Client: A phenylalanine on a strand stands out at this site on an HSP20 family protein. The target is: MNYIKIRFGSGFDHSRSCGRSVSDMFGSVNPMFSLGQRRWNPPMDIYETEDEIIILAEIAGVEKENLEIEISHKAIRIHGTRNCNIAMENTTYRLAEIFYGCFERVLFLPTTIDTEKVNASYSNGFLEIHLSKQNHTGIHKVEIQSD

My starting minibinder is: NSEEEYLEFLTWVIAKKLGMDEKEVEKRLKKVFKRLPGDKKFKRAIKNSIDAYAVLEEFRDEFKKEGLDVFNF

The two are predicted to dock like this:
């Protein structure tokens, strides 16, 4: 499977992986976090038009340098890290509903896309990806002319 | 041939997540697919599912039998 990477930062080390145990990071803060594998699962929508697949992902708080997109003709992998900027020294959680750490979504696309016609933007906490369908130009509409 | 395309897709996902050789993952994943050929729930999931991790999570026990548990805890 041929892949194209899109990176929003320079020099990002793609050898990093999500999968560290939550217990290694928080100790005794929340026993349920110490049992969980995944850090968080961002909400996403996928739209299909005649010419495009559009993916909209709600990933507020992820820095561009920590965001990576990998694309093939039938699949897209979106992954990154959301860091908590609050120093944990002398800190007590009273309510902990925001998920931090690594995220990864890997999506099977409903149609084949042209990996050379991809646009991605990230603003206001939303990642927006436009994927052009492959081979839509190989189906020629023939105009029927009557004169 | 969406089943073959989805097998290739999951092979890539699992190999990348676990740091395994793709050919080894494919070999084991074919065993998972053979064990579930009569499971209409599984066939519909792989035919209609967009999200790789949803499928991997729903059938986690079957992937685990072949050492392909991407949630590894």
């Amino acid at each position: 499977m041929n892949y194209i990477k899109i990176r929003f930062g320079s020099g990002f080390d793609h050898s990093r992986s999500c999968g560290r145990s939550v217990s290694d990071m928080f100790g005794s803060v929340n026993p349920m976090f110490s049992l969980g594998q995944r850090r968080w699962n961002p909400p996403m929508d996928i739209y299909e038009t005649e010419d495009e697949i559009i993916i909209l992902a709600e990933i507020a708080g992820v820095e561009k340098e920590n965001l990576e997109i990998e694309i093939s003709h039938k699949a897209i992998r979106i992954h990154g890290t959301r860091n908590c900027n609050i120093a944990m020294e002398n800190t007590t959680y009273r309510l902990a509903e925001i998920f931090y750490g690594c995220f990864e979504r890997v999506l099977f696309l409903p149609t084949t896309i042209d990996t050379e016609k991809v646009n991605a933007s990230y603003s206001n906490g939303f990642l927006e990806i436009h994927l052009s369908k492959q081979n839509h130009t190989g189906i020629h509409k023939v105009e029927i002319q009557s004169d | 041939n969406s089943e073959e395309e989805y097998l290739e897709f999951l092979t890539w996902v699992i190999a990348k997540k676990l740091g395994m050789d793709e050919k080894e993952v494919e070999k084991r994943l074919k065993k998972v697919f053979k064990r579930l050929p009569g499971d209409k729930k599984f066939k519909r999931a792989i035919k209609n599912s967009i999200d790789a991790y949803a499928v991997l999570e729903e059938f986690r026990d079957e992937f685990k039998k072949e050492g392909l548990d991407v949630f590894n805890f």

Consultant: Every structure and outcome here is computed rather than measured. That phenylalanine is the target's F108. The binder's first helix lies against it, while binder I50 and A52 form backbone hydrogen bonds along its strand.

Client: What's the binding outcome of changing the binder's Y to F at position 6, K to W at 17 and F to N at 71?

Consultant: A large predicted reduction, with no reliable pose. In helix 1, Y6 touches target F108 and K17 pairs with target E104; loop residue F71 has no steady partner. Losing the salt bridge may matter, but no replacement is isolated.

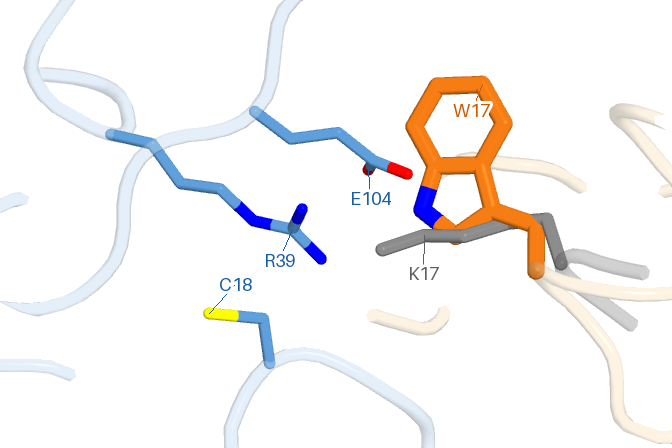
K to W at position 17 near target C18, R39 and E104, with the old side chain gray, the new orange and target residues blue. Each close-up shows one of several predicted models, with close polar atoms joined by dashes; the text goes by what most predictions agree on, which may be fewer bonds.

Client: In what direction would K to E at position 16 and E to D at 57 move binding?

Consultant: It is predicted to stay put, so the start remains the working design. The pose shifts, and position 16 in helix 1 trades a salt bridge with target E70 for one with R77, perhaps an even exchange. Position 57, in helix 4, makes no lasting contact.

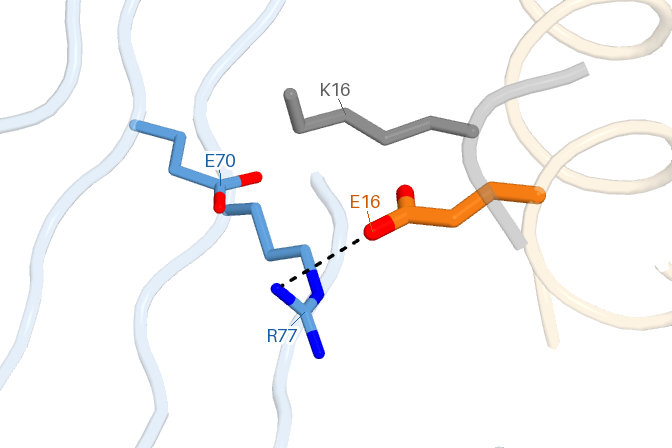
K to E at position 16 beside target E70 and R77.

Client: Is binding preserved with N to Q at position 1 and F to Y at 71?

Consultant: Preserved and improved, in the prediction, and both loop replacements carry forward. The longer Q1 reaches target F108, while Y71 still lacks a steady partner. That suggests Q1 helps, without proving it.

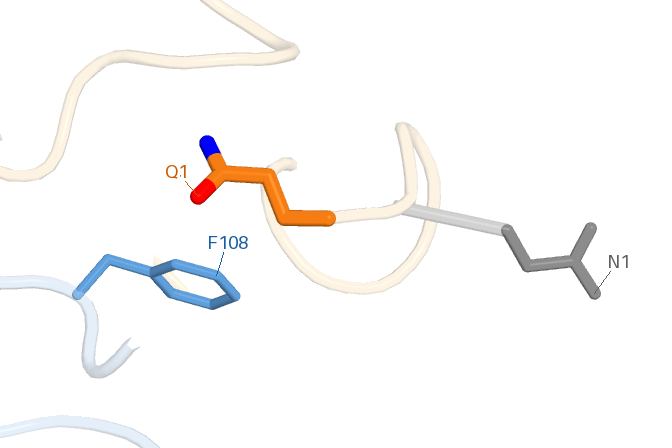
N to Q at position 1 near target F108, with the old binder laid onto the new pose.

Client: Any benefit from E to Q at position 5 and D to A at 51?

Consultant: None. Predicted binding falls sharply, and the placement becomes uncertain. E5 in helix 1 pairs with target K74, and loop residue D51 with target R105. Neutralizing both plausibly removes two anchors.

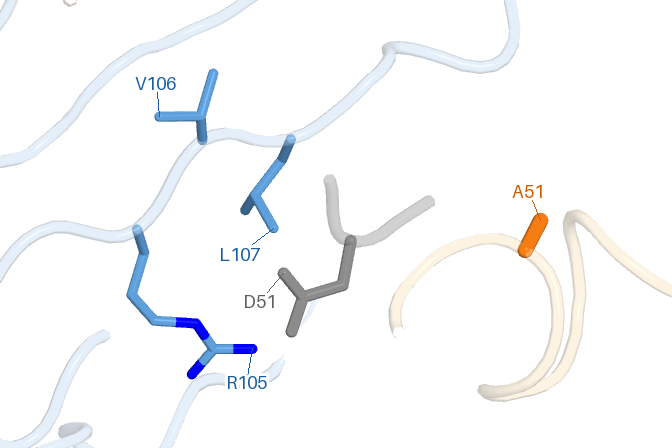
D to A at position 51 near target R105, V106 and L107, laid onto the earlier pose.

Client: What comes of Y to F at position 6 and F to Q at 73?

Consultant: A predicted reduction. Position 6 loses its hydroxyl but still touches target F108, and neither terminal residue holds the target. The contacts don't explain this step.

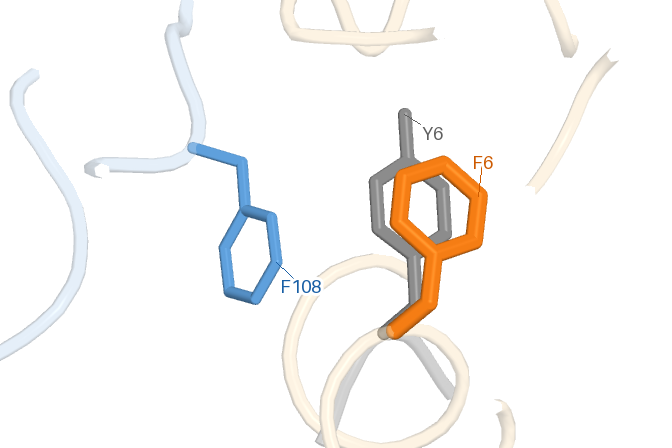
Y to F at position 6 beside target F108.

Client: Which way does binding go with Y to F at position 6, K to E at 17 and M to E at 20?

Consultant: Steeply downward in the model, leaving no dependable pose. E17 would put an acid where lysine pairs with target E104, so repulsion is plausible. Loop residue M20 has no stable contact, though either accompanying replacement could contribute.

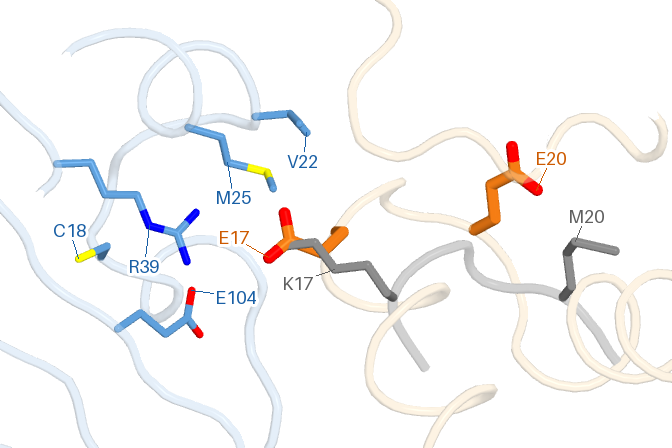
K to E at position 17 and M to E at 20, with target C18, V22, M25, R39 and E104.

Client: Does binding survive Q to V at position 1, E to R at 22 and F to W at 73?

Consultant: It is predicted to be much reduced, with the pose unresolved. Q1 rests on target F108, E22 in helix 2 grazes target M1, and F73 has no regular partner. Such sparse contacts identify no culprit.

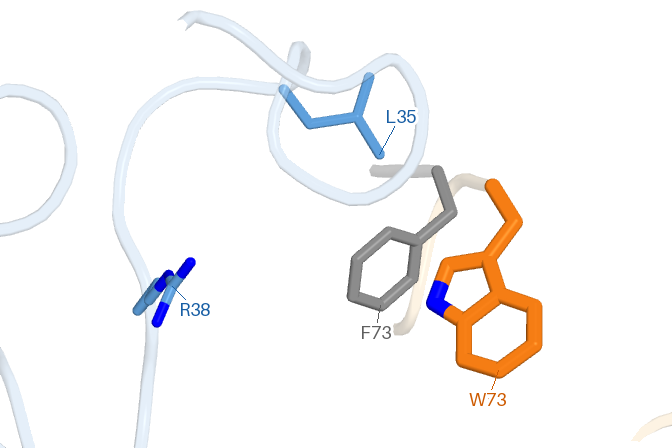
F to W at position 73 near target L35 and R38.

Client: Any benefit from E to D at position 5 alone?

Consultant: No predicted benefit, no harm, and it isn't kept. The shorter acid still touches target F108 but loses the bridge to K74, which seems dispensable here.

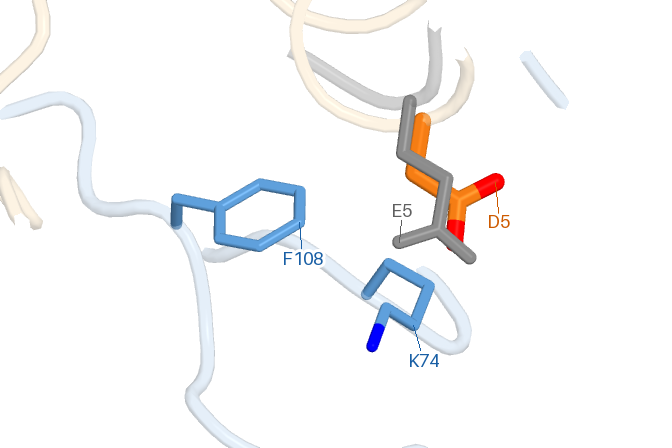
E to D at position 5 beside target K74 and F108.

Client: What's the outcome of E to P at position 22, I to L at 50 and D to Q at 51?

Consultant: A large computed reduction, without a credible pose. Loop residue I50 nestles against target I46 and L107, and D51 pairs with R105. Altered branching, lost charge or proline disturbing helix 2 could each contribute.

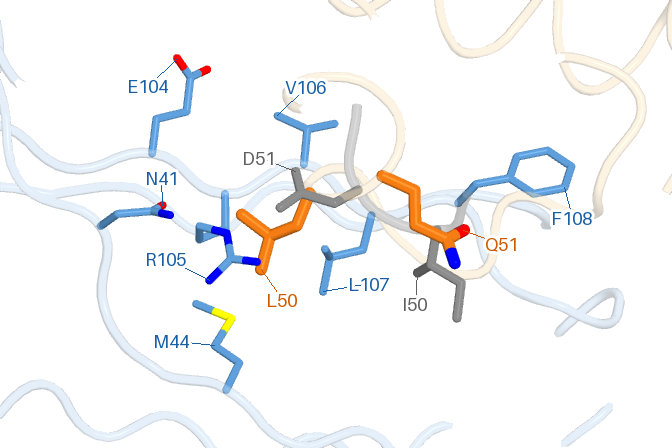
I to L at position 50 and D to Q at 51 near target R105, L107 and F108, laid onto the earlier pose.

Client: Where would A to I at position 52, V to L at 70 and F to I at 73 move binding?

Consultant: Far downward by prediction, and no clear pose emerges. A52, in helix 4, sits backbone to backbone with target V106, where isoleucine may be too bulky. The two tail positions have no steady contacts to lose.

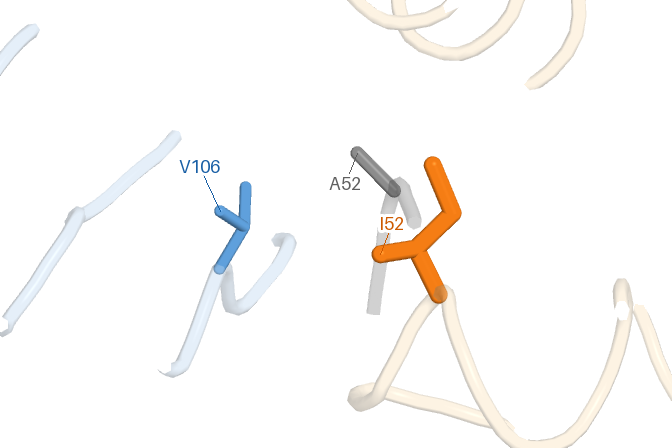
A to I at position 52 beside target V106.

Client: Is binding preserved with E to D at position 5, F to V at 9 and P to E at 37?

Consultant: Yes, with a predicted improvement, so all three join the working design. In helix 1, V9 keeps target A75 and F108, gives up V106 and L107, and gains M1. Binder D5 pairs with target K74, and E22 now hydrogen-bonds to M1's backbone. Since D5 alone is neutral and loop position 37 makes no steady contact, a better fit for the smaller valine is my inference.

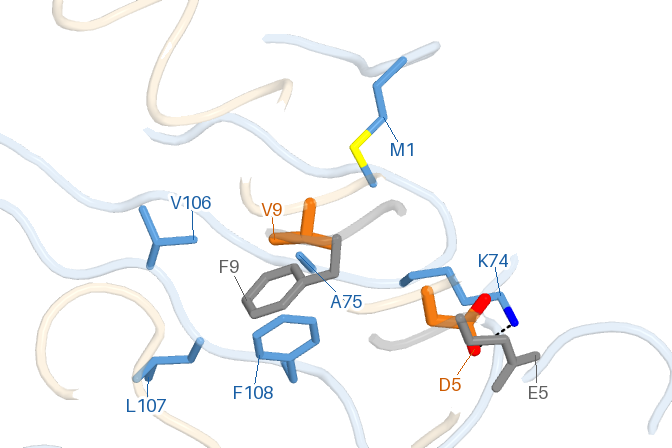
F to V at position 9 and E to D at 5, with target M1, K74, A75 and F108.

Client: Any benefit from K to S at position 16 and A to E at 52?

Consultant: None; together they are a major predicted liability. Serine hydrogen-bonds to target R77 but loses lysine's links to Y3 and E70. E52 retains its backbone bond, yet brings charge against the target's hydrophobic V106 and F108. Either could be costly.

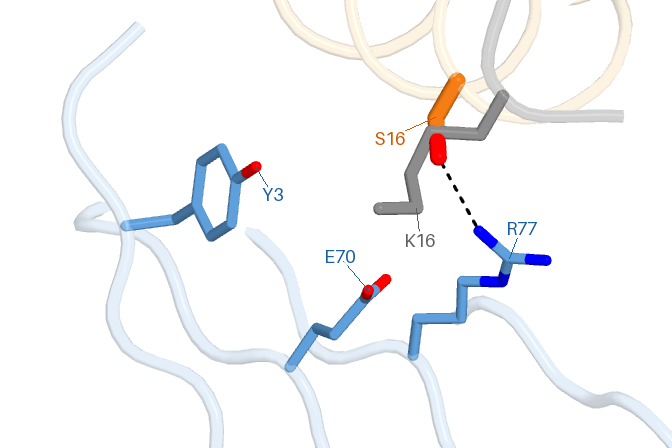
K to S at position 16 among target Y3, E70 and R77.

Client: What's the outcome of Y to K at position 6?

Consultant: A predicted improvement, and it is kept. Lysine still lies against target F108. Binder Q1 gains hydrogen bonds to the backbones of target K74 and L109, and V9 reaches K74, although D51 leaves target L107. The benefit may therefore be indirect.

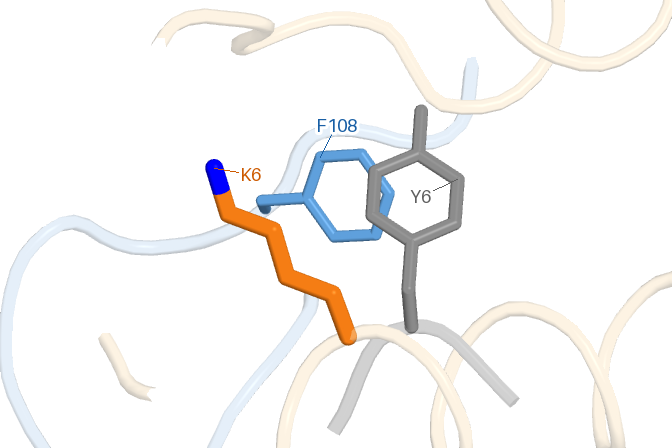
Y to K at position 6 beside target F108.

Client: In what direction would Y to F at position 71 move binding?

Consultant: Neither, by prediction, so tyrosine stays. Y71 by now touches target L35 and hydrogen-bonds to R38. Phenylalanine loses both contacts, suggesting they contribute little.

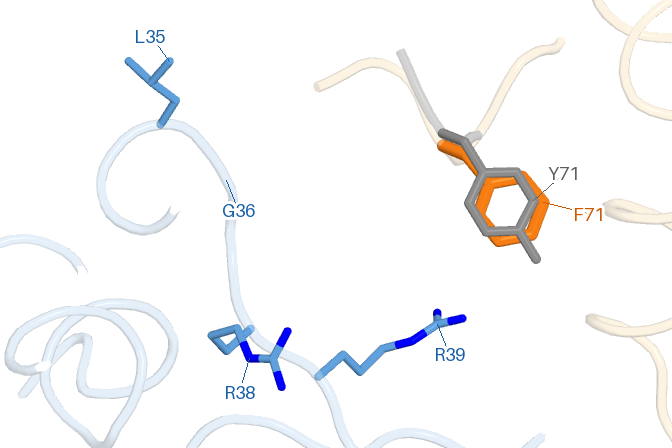
Y to F at position 71 near target L35 and R38.

Client: Is binding preserved with V to K at position 9, Y to E at 53 and F to S at 73?

Consultant: No, modelled binding drops greatly, with no trustworthy pose. Lysine would bring charge into V9's largely hydrophobic seat. Y53, in helix 4, hydrogen-bonds to target E104, which glutamate might repel. F73 only brushes target Q37.

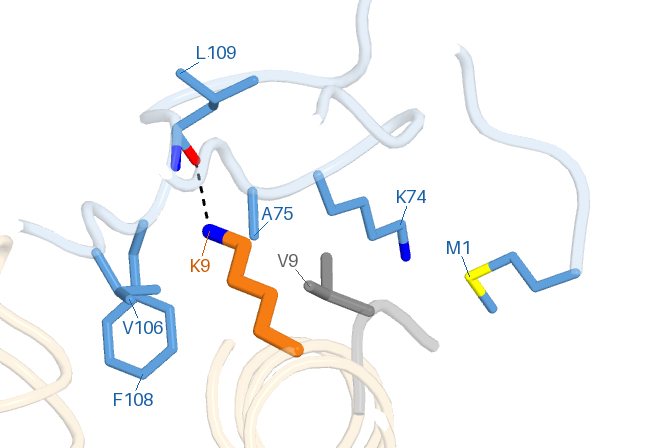
V to K at position 9 among target M1, K74, A75 and F108.

Client: Any benefit from W to L at position 12, S to F at 49 and Y to R at 53?

Consultant: None. The predicted loss is large, and the pose moves. In helix 1, leucine loses tryptophan's reach to target E70, A75 and R77. R53 abandons target R38, E104 and V106 for N41. Loop residue F49 meets target F108 more fully than serine, apparently without compensating.

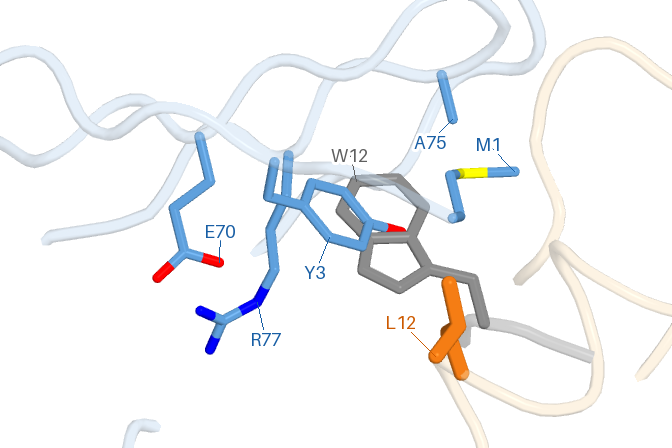
W to L at position 12 among target M1, Y3, E70, A75 and R77.

Client: What comes of K to Y at position 6 and Y to F at 71?

Consultant: A predicted reduction. Y6 still touches target F108, but Q1 loses both bonds to the target's backbone. F71 trades target L35 and R38 for R39. As that replacement alone is neutral, position 6 is the likelier cause.

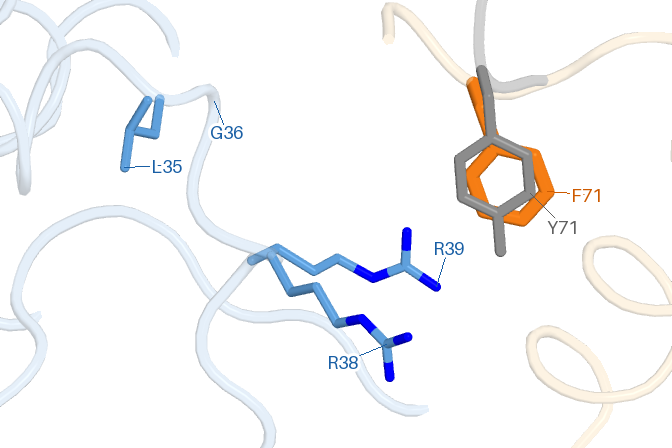
Y to F at position 71 with target L35, R38 and R39.

Client: Which design comes out best?

Consultant: The working design carrying Q1, D5, K6, V9, E37 and Y71. It has a confident modelled interface and far better predicted binding than the start: QSEEDKLEVLTWVIAKKLGMDEKEVEKRLKKVFKRLEGDKKFKRAIKNSIDAYAVLEEFRDEFKKEGLDVYNF

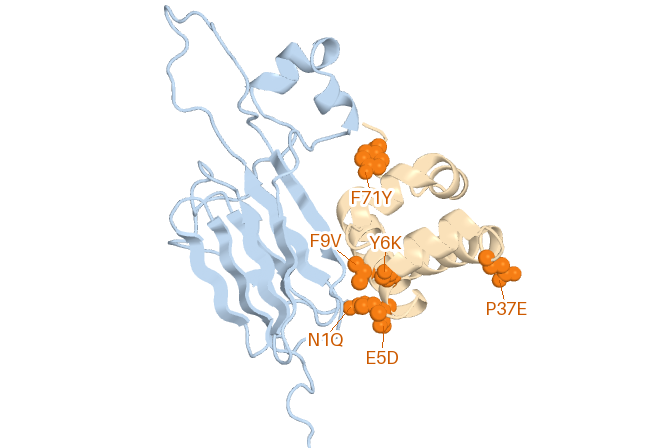
The final complex, with the target pale blue, the binder pale orange and side chains changed from the start as orange spheres.

Client: So what does this target want?

Consultant: The predictions favor covering target F108 and A75 with helix 1, using lysine at 6, compact hydrophobic V9 and broad aromatic W12, while Q1's amide reaches the target's backbone. Along the strand, they favor I50 and small A52 making backbone bonds, with aromatic Y53 alongside. Around these, binder acids at 5 and 51 meet target K74 and R105, and lysines at 16 and 17 meet target E70 and E104.

They disfavor charge at 9, bulk at 52, losing the aromatics at 12 and 53, and removing or reversing the charges at 17 and 51. Only K6's gain is isolated; the other preferences are inferred from contacts and combined replacements.